Antibody substitutions at a cerato-platanin interface

A phenylalanine on a beta strand is the landmark of this site on cerato-platanin, a protein from fungi of the family Fomitopsidaceae. The site also takes in aliphatic side chains, a glutamate and a loop leading out of a helix. The binder is an antibody Fv.

Target sequence: MRVSVLSSLTALAMSTLVFAQITPPIYDEVSFSSKYTDTNASVDTLTCGDQLAAEGYATVGAIPGNIAGFANITSADSSLCGKCYVLEYAGAFLTVRVVDTAGDGFVVTKGAYETLTGNQTPIPPSVDARVLEGPTSC

Starting Fv: VH: EVQLVESGGGLVQPGGSLRLSCAASGFTSSVYQDHWVRQAPGKGLEWVASIVDYYGLIYYADSVKGRFTISADTSKNTAYLQMNSLRAEDTAVYYCARTDIDYGPSPSFEYWGQGTLVTVSS VL: DIQMTQSPSSLSASVGDRVTITCRASQSIGDYVAWYQQKPGKAPKLLIYSASTLQSGVPSRFSGSRSGTDFTLTISSLQPEDFATYYCQQGFGGTFTFGEGTKVEIK

Computed backbone of the complex, before any changes:
Amino acid sequence: MRVSVLSSLTALAMSTLVFAQITPPIYDEVSFSSKYTDTNASVDTLTCGDQLAAEGYATVGAIPGNIAGFANITSADSSLCGKCYVLEYAGAFLTVRVVDTAGDGFVVTKGAYETLTGNQTPIPPSVDARVLEGPTSC
Amino acid sequence: EVQLVESGGGLVQPGGSLRLSCAASGFTSSVYQDHWVRQAPGKGLEWVASIVDYYGLIYYADSVKGRFTISADTSKNTAYLQMNSLRAEDTAVYYCARTDIDYGPSPSFEYWGQGTLVTVSS
Amino acid sequence: DIQMTQSPSSLSASVGDRVTITCRASQSIGDYVAWYQQKPGKAPKLLIYSASTLQSGVPSRFSGSRSGTDFTLTISSLQPEDFATYYCQQGFGGTFTFGEGTKVEIK
């Protein structure tokens, strides 16, 4: 499930008590791939390639931020293309820009994965990260 | 230049309450994690509480859970520590600290204030 | 809570000495370790984060390393301004624990 954390305000006639809406934390799988390490690769190799090219990015390395694949991107015209998500794992934070499809969750570079996971030993093949925010404009 | 300034320390009796403030200035528009870290006289550092107000993330050390409340007012760029049911062992210099979670060295304490002394004594 | 066992509690050294301070975590915490320097009457100063990354503005004679759950701060050639107390800190899981500190004194 891909849902931003929501807060609701409920006002009562006699007083305003602000209760944080009890929404379960949203988690999704994060894994890594070498697909994004070729910074000279054309954006045409990415599901969002046409939108990225229209924004002026010709290569993977030209795209700003930590790029990722995301399972909810299912076509080249997805409204999620180019959006940012904030991920948290074990007290570490990572902002990703989603530019490609993925089989499950988020797929990031190995370097971004190491930053997010603290380079655990052994390195887990994937982690469940909290999705704190997204989709948003980067 | 970034700056953190603690205030609100003082002398208080056991069982009393005190509210500390940490005023931040000169920081960029990143998202920050705010912390309180204390140091009893002649002792080491002890983490107390942390907040990422923008995301509603709050953590407490076991030693203060249920007695202390961390909060923040982002419109005033200020973090707070409400300390209730104070005990002699809460006597310490209280530092606030701040870390940029977008670009900074998380999880760590990147910037520190000067500290404010809290003395709990009858 | 995750414990950080820091050793030694104090040491005496001369200017130019190589100084090594260690911390052991009570469980696997990855690279979520930082090191701080504190001088009397002052706030701590961040030296090293992510086990081995030097904070901006910190002299290169400071370095950090990790082997499993063992973490080391090294000062390659001690300077007069390095006589201080040093702390390690873990930050795994959103909470934080400091080591007990190591006082580095002039011999």

Every structure here is predicted, and every change in binding is a computer model's judgment of those structures, with nothing measured. Antibody residues carry H: for the heavy chain or L: for the light chain, while target residues have no prefix. Numbering runs sequentially along each chain and follows no antibody scheme.

At the start, H:L57 and H:I101 lie against the target's phenylalanine, F93. H:Y55 rests on V86 and L132 and, like H:Y54, hydrogen bonds to E133. The light chain meets the loop at A90 and the stretch from L116 to T121. Each round modifies the baseline, meaning the best design so far, and is compared with it.

Round 1 tries H:D102F, and its predicted effect is to strengthen binding. The aspartate in CDR-H3 has no lasting contact with the target, whereas the phenylalanine settles against V86 and F93. A large nonpolar ring probably suits this hydrophobic strand surface better than a carboxylate, which prefers to stay in water. H:D102F joins the baseline.

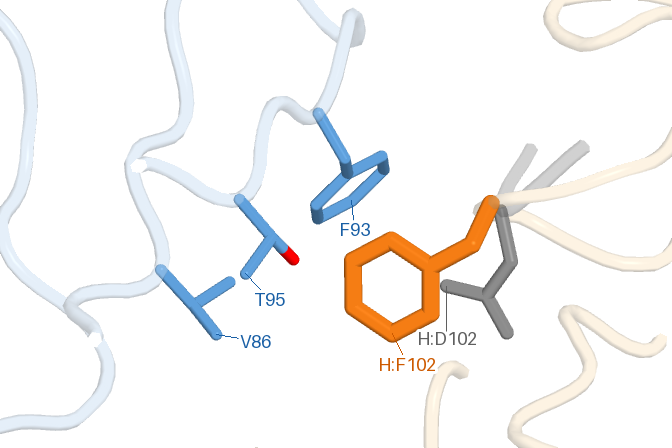
H:D102F beside target V86, F93 and T95, with the old side chain in gray, the new one in orange and target residues in blue. Throughout, dashed lines are the polar contacts of just the one model drawn; the description keeps to bonds found in a majority of the models.

Round 2 sets the variant carrying L:G91V and L:F92L against the baseline, and its modelled binding is far inferior. In CDR-L3, position L:91 only grazes A90 as either glycine or valine. L:F92 lies against A90, but the leucine merely brushes A90 and Q120. Lost ring packing is a plausible cause, although the branched valine could also constrain the loop. Neither substitution is kept.

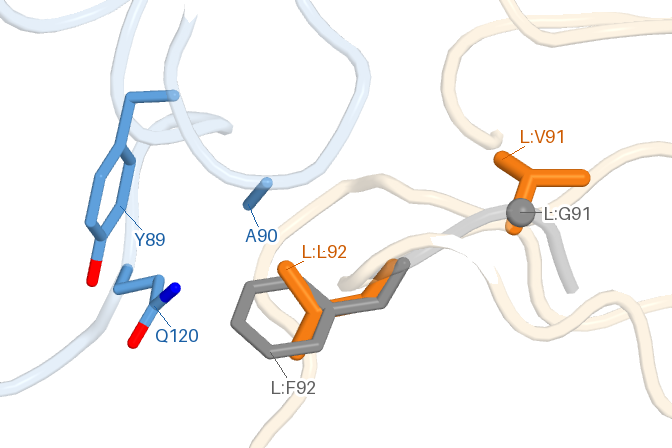
L:G91V and L:F92L with target Y89, A90 and Q120.

Round 3 introduces L:G30D, and one would expect this variant to bind much more weakly than the baseline. The CDR-L1 glycine sits at the fringe of G118, N119 and Q120. With aspartate there, the antibody cannot be placed reliably on the target, so there are no new contacts to interpret. A charged side chain may be awkward so close to the target loop, but that is conjecture. The glycine stays.

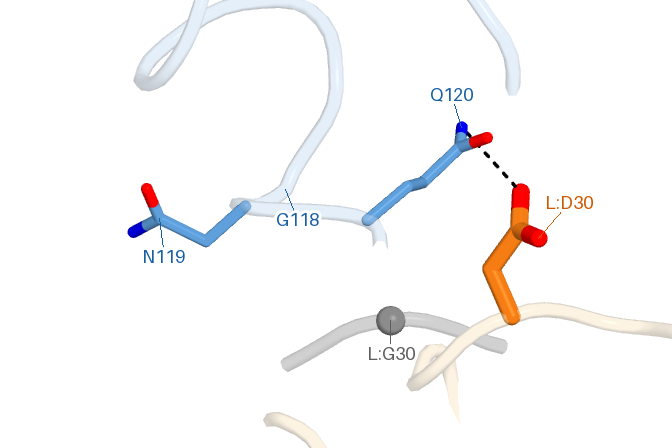
L:G30D near target G118, N119 and Q120.

Round 4 pairs L:I29L with L:Y32E, which presumably makes the Fv a poorer binder than the baseline. Position L:29 hardly reaches Q120 before or after. The CDR-L1 tyrosine, by contrast, covers A92, T117 and G118 and hydrogen bonds to the backbone of L116 and G118. Glutamate retains only the packing on G118, and L:S28 also loses its hydrogen bond to Q120. The missing tyrosine is the likelier cause, since glutamate offers neither a broad ring nor a hydroxyl donor, but the substitutions are not tested apart. Both are dropped.

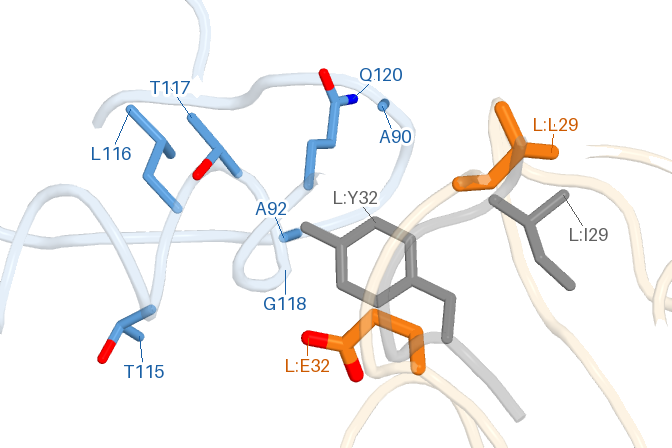
L:I29L and L:Y32E with target A90, A92, T115 to G118, and Q120.

Round 5 combines H:F102L and L:Y32D, after which predicted affinity is sharply reduced. Leucine at H:102 keeps V86 but no longer reaches F93, while the short aspartate gives up the tyrosine's hydrogen bonds and just skims G118. New packing of H:Y54 on E133 and L:D31 on N119 apparently cannot make up for removing a ring from each chain. The baseline stands.

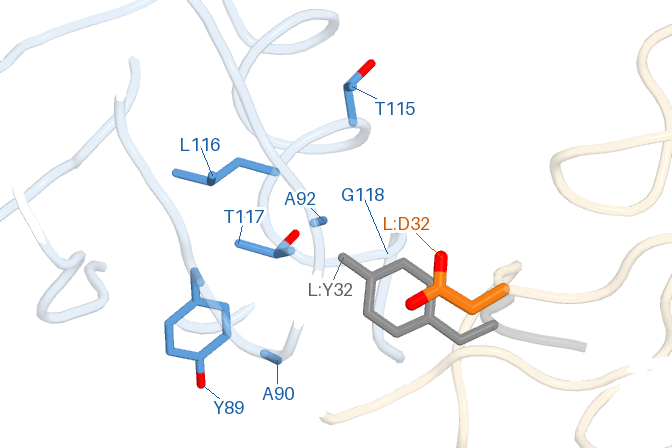
L:Y32D with target A90, A92 and T115 to G118.

Round 6 looks at H:L57F, and the computed verdict on binding is strongly unfavorable. The CDR-H2 leucine fits against F93 and L132, whereas the phenylalanine variant has no dependable placement. Both side chains are hydrophobic, so shape is the suspected problem: a rigid ring may not fit where a smaller, branched chain does. The leucine is retained.

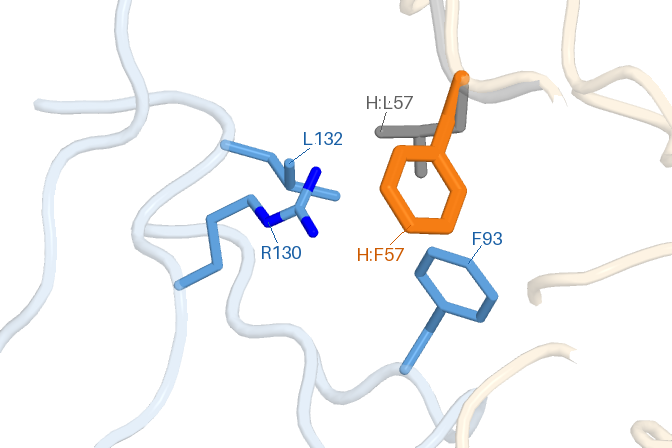
H:L57F laid onto the earlier design's pose, with target F93, R130 and L132.

Round 7 makes L:F92L alone, and what it does to predicted binding is weaken it greatly. The leucine loosens the contact with A90, and H:F102 comes away from F93. H:S106 and L:Y32 gain hydrogen bonds to the backbone of F93 and T117 respectively, a reminder that added bonds need not mean a better interface. On this baseline, L:F92L is enough to produce a setback like that of round 2, and it is set aside.

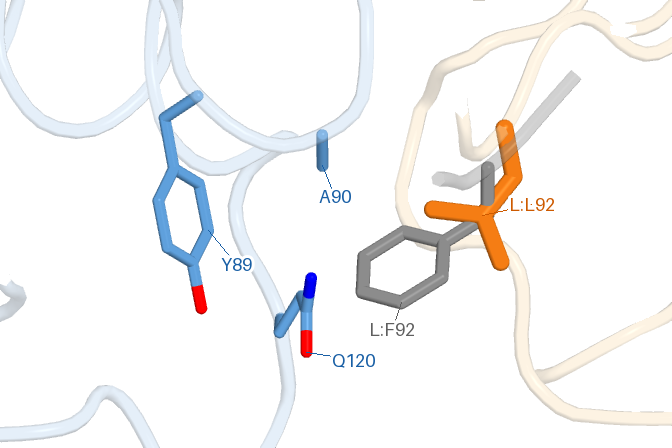
L:F92L with target Y89, A90 and Q120.

Round 8 compares a variant bearing H:Y54R and L:D31N with the baseline and finds its modelled binding superior. H:Y54, by now only marginally in touch with E133, gives way to an arginine that forms a salt bridge with it. At L:31, asparagine preserves the backbone-to-backbone hydrogen bond with G118 and trades a hydrogen bond to N119 for packing on G118.

CDR-H3 adjusts too. H:F102 leaves F93 but bonds to T95 through its own backbone, H:S106 bonds to the backbone of F93, and H:P107 meets A92. Pairing a long, positive side chain with the glutamate is an attractive explanation, though the credit cannot be divided between the substitutions. Both enter the baseline.

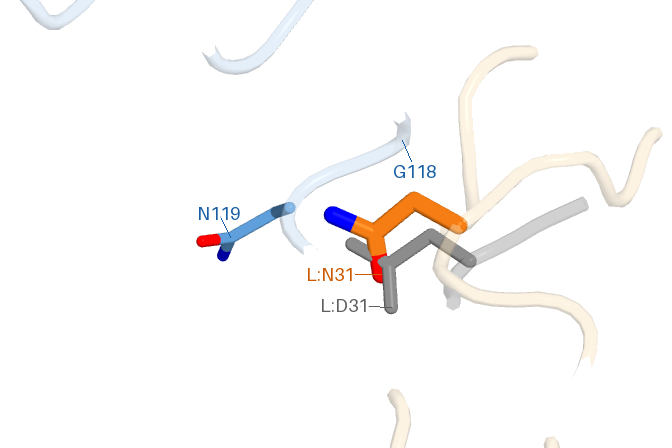
L:D31N with target G118 and N119.

Round 9 brings H:Y55F and L:G30Q, and the variant is expected to bind more weakly than the baseline. Without its hydroxyl, the CDR-H2 ring still lies on L132 and E133 but loses the hydrogen bond to E133 and the contact with V86. Glutamine at L:30 packs against G118 and Q120, which glycine scarcely reaches. The heavy-chain loss may outweigh that gain, or replacing glycine may carry its own cost. The pair is discarded.

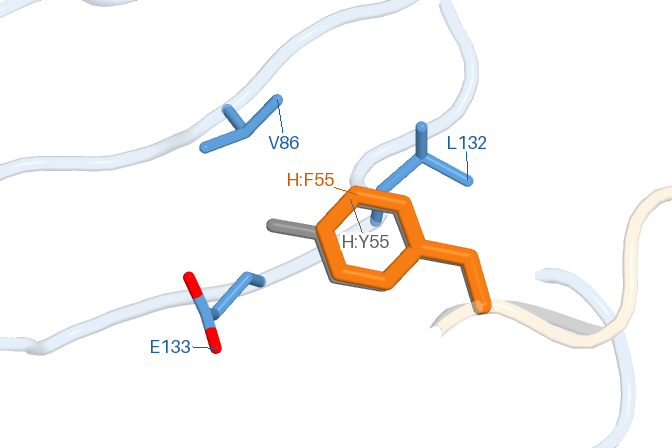
H:Y55F with target V86, L132 and E133.

Round 10 tests H:F109L, which is predicted to leave binding on par with the baseline. Neither side chain at this CDR-H3 position holds a contact with the target, which probably explains the tolerance. The backbone hydrogen bond from H:F102 to T95 disappears without evident cost. The baseline keeps H:F109.

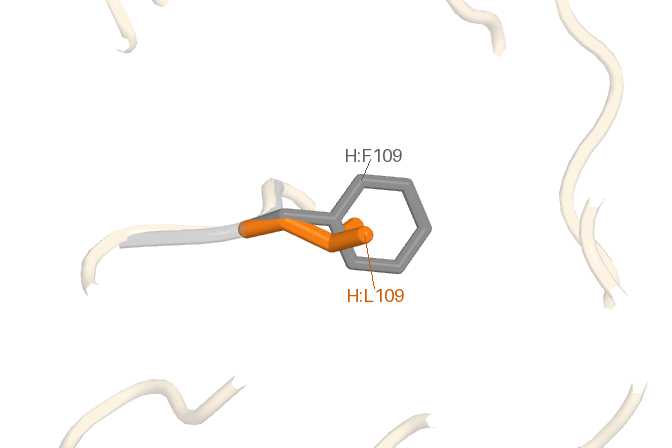
H:F109L, with no target residue close enough to be drawn.

Round 11 applies H:V52N and H:S106I, and computed affinity is essentially unchanged. Position H:52 remains at the edge of F93. Isoleucine at H:106 packs against F93 as serine does, but has no hydroxyl to bond to its backbone. The pose shifts, and both the H:F102 bond to T95 and the H:P107 contact with A92 vanish. The contacts do not explain why these losses cost so little. Neither substitution is carried forward.

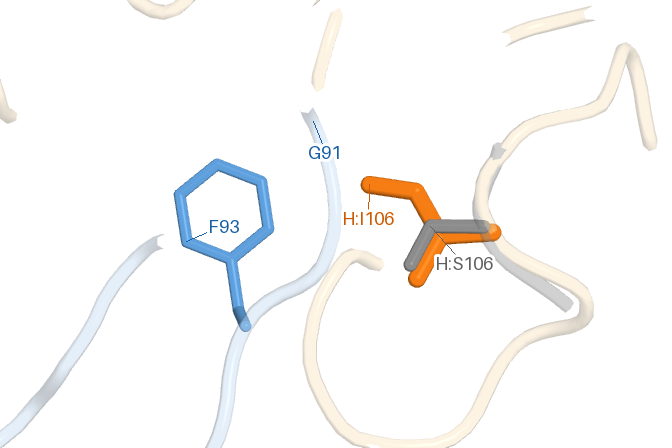
H:S106I with target G91 and F93, the old binder laid onto the new pose.

Round 12 examines L:V33F together with L:F92L, and the predicted verdict on binding is favorable. Position L:33 in CDR-L1 makes no stable target contact as valine or phenylalanine, and leucine at L:92 again only brushes A90. The visible gain is next door to L:33, where L:Y32 now also packs on L116.

Perhaps the larger residue at L:33 repositions the tyrosine or fills space vacated at L:92. That is an inference, and the baseline has also changed since L:F92L fared so poorly in round 7. The effect of a substitution can depend on the sequence around it. Both are adopted.

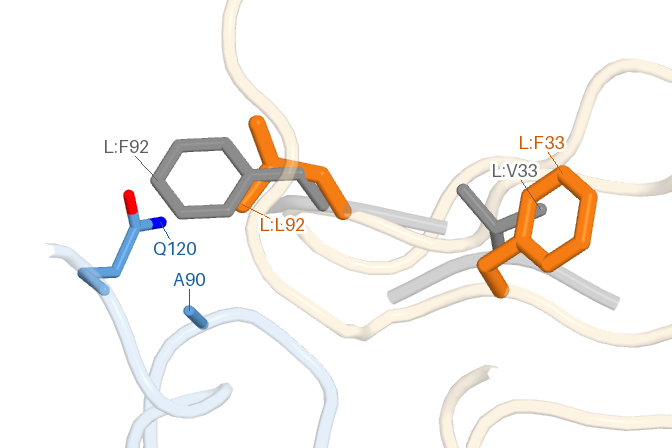
L:V33F and L:F92L with target A90 and Q120.

Round 13 joins H:L57F to L:G30S, and the modelled effect is to weaken binding severely. The baseline has H:L57 against F93 and L132 and L:G30 just within reach of G118 and Q120, but the variant yields no trustworthy pose. The resemblance to round 6 points toward H:L57F, though the serine may contribute. The baseline is unaltered.

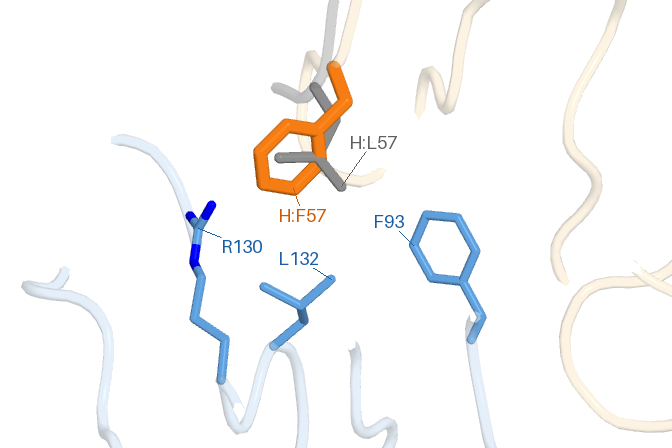
H:L57F with target F93, R130 and L132.

Round 14 weighs H:I101F plus H:F102L against the baseline, and predicted binding proves far inferior. The pair in effect moves the ring one place along CDR-H3. H:F101 keeps the isoleucine's contact with F93 and takes over both the V86 packing and the backbone hydrogen bond to T95, leaving H:L102 resting only on T95. Much the same target residues are covered, so the contacts alone do not account for so large a drop. Both substitutions are rejected.

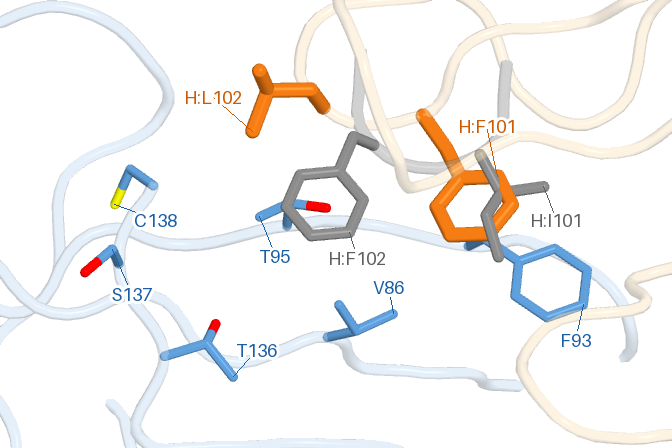
H:I101F and H:F102L with target V86, F93, T95 and T136 to C138.

Round 15 makes H:Y55F and L:Y32L, and one would expect much weaker binding than the baseline's. H:F55 again loses V86 and the hydrogen bond to E133. L:Y32 at this stage spans A90, A92 and L116 to G118, bonding to the backbone along that last stretch, while leucine only packs on G118. H:F102 also loses its packing on T95. Hydrophobicity alone seems a poor replacement for tyrosine's ring and hydroxyl, and both tyrosines stay.

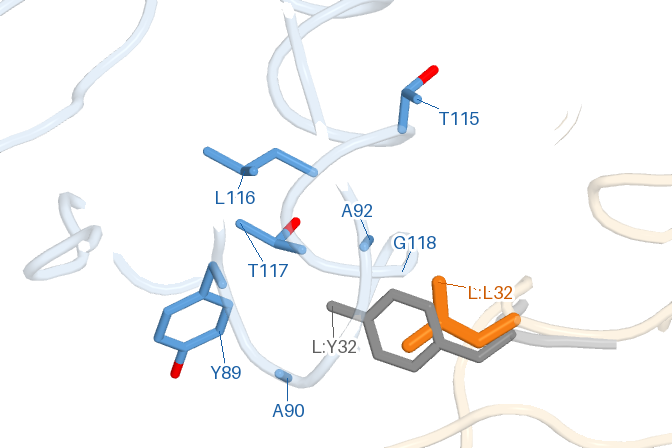
L:Y32L with target A90, A92 and T115 to G118.

Round 16 installs H:Y55K and H:I101E, presumably making the Fv a far poorer binder than the baseline. Lysine lies along L132 and E133 but forms no salt bridge, and the tyrosine's hydrogen bond and V86 contact are gone. Glutamate still touches F93, where it likely pays a penalty for holding a charge against a nonpolar ring. Fresh packing by H:Q33 and H:V52 on F93, and by H:F102 on C84, does not rescue the variant, which is dropped.

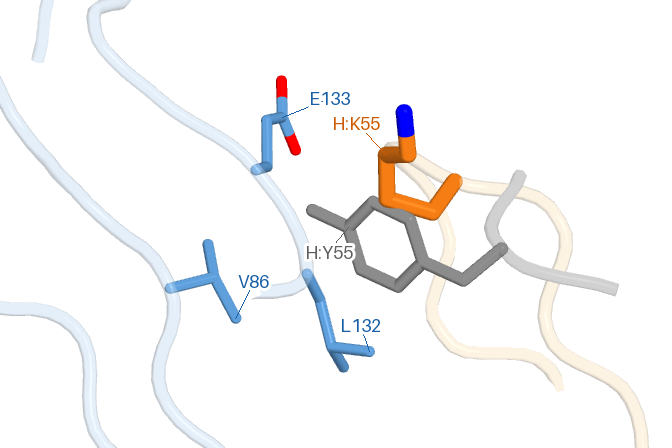
H:Y55K with target V86, L132 and E133.

Round 17 couples H:F102L with L:Y32G, and predicted affinity is reduced. Leucine keeps V86 and the backbone hydrogen bond to T95 but stops packing on T95. Glycine retains none of the tyrosine's contacts, and the H:S106 bond to F93 and the H:P107 contact with A92 go as well. These losses fit a decline, though they leave unclear why it is milder than in rounds 5 and 15. The baseline holds.

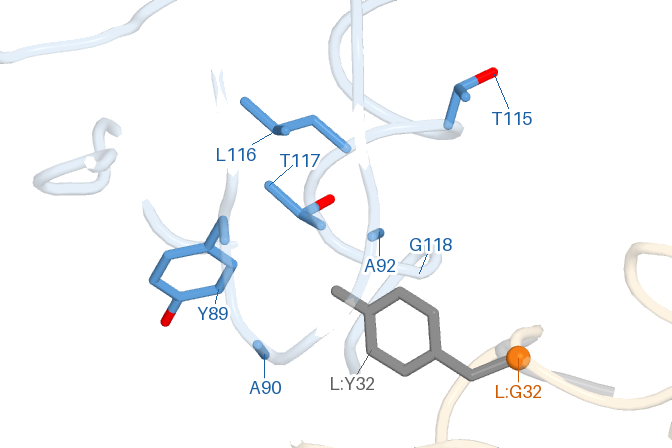
L:Y32G with target A90, A92 and T115 to G118.

The best design is the one from round 12, carrying H:Y54R, H:D102F, L:D31N, L:V33F and L:F92L. It is predicted to bind far better than the starting Fv, and its interface is modelled with confidence.

Final Fv: VH: EVQLVESGGGLVQPGGSLRLSCAASGFTSSVYQDHWVRQAPGKGLEWVASIVDRYGLIYYADSVKGRFTISADTSKNTAYLQMNSLRAEDTAVYYCARTDIFYGPSPSFEYWGQGTLVTVSS VL: DIQMTQSPSSLSASVGDRVTITCRASQSIGNYFAWYQQKPGKAPKLLIYSASTLQSGVPSRFSGSRSGTDFTLTISSLQPEDFATYYCQQGLGGTFTFGEGTKVEIK

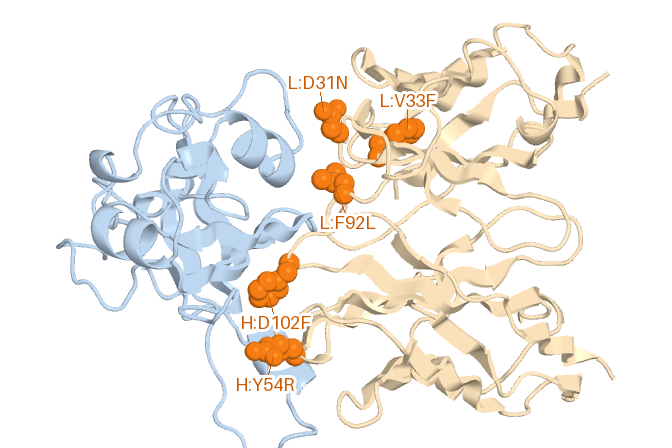
The whole final complex, with the target in pale blue, the binder in pale orange and side chains that differ from the start as orange spheres.

Against this target, the predictions favor nonpolar cover for the strand surface around V86, F93, T95 and L132. That means aliphatic side chains at H:57 and H:101 and phenylalanine at H:102, the only gain traced to a single substitution. Beside E133 they favor tyrosine at H:55, with its hydroxyl, and arginine at H:54, whose benefit is seen only together with L:D31N. On the light chain they favor tyrosine at L:32, reaching the backbone from L116 to G118, supported by backbone hydrogen bonds from L:N31 to G118 and from L:G93 to A90.

The predictions argue against phenylalanine at H:57, and every variant that replaces L:G30, L:Y32, H:Y55, H:I101 or H:F102 fares worse, although mostly in paired substitutions. Acidic replacements at L:30, L:32 and H:101 appear only in poorer designs. At L:92, phenylalanine is the safer choice unless leucine comes with L:V33F, as it does in the final design.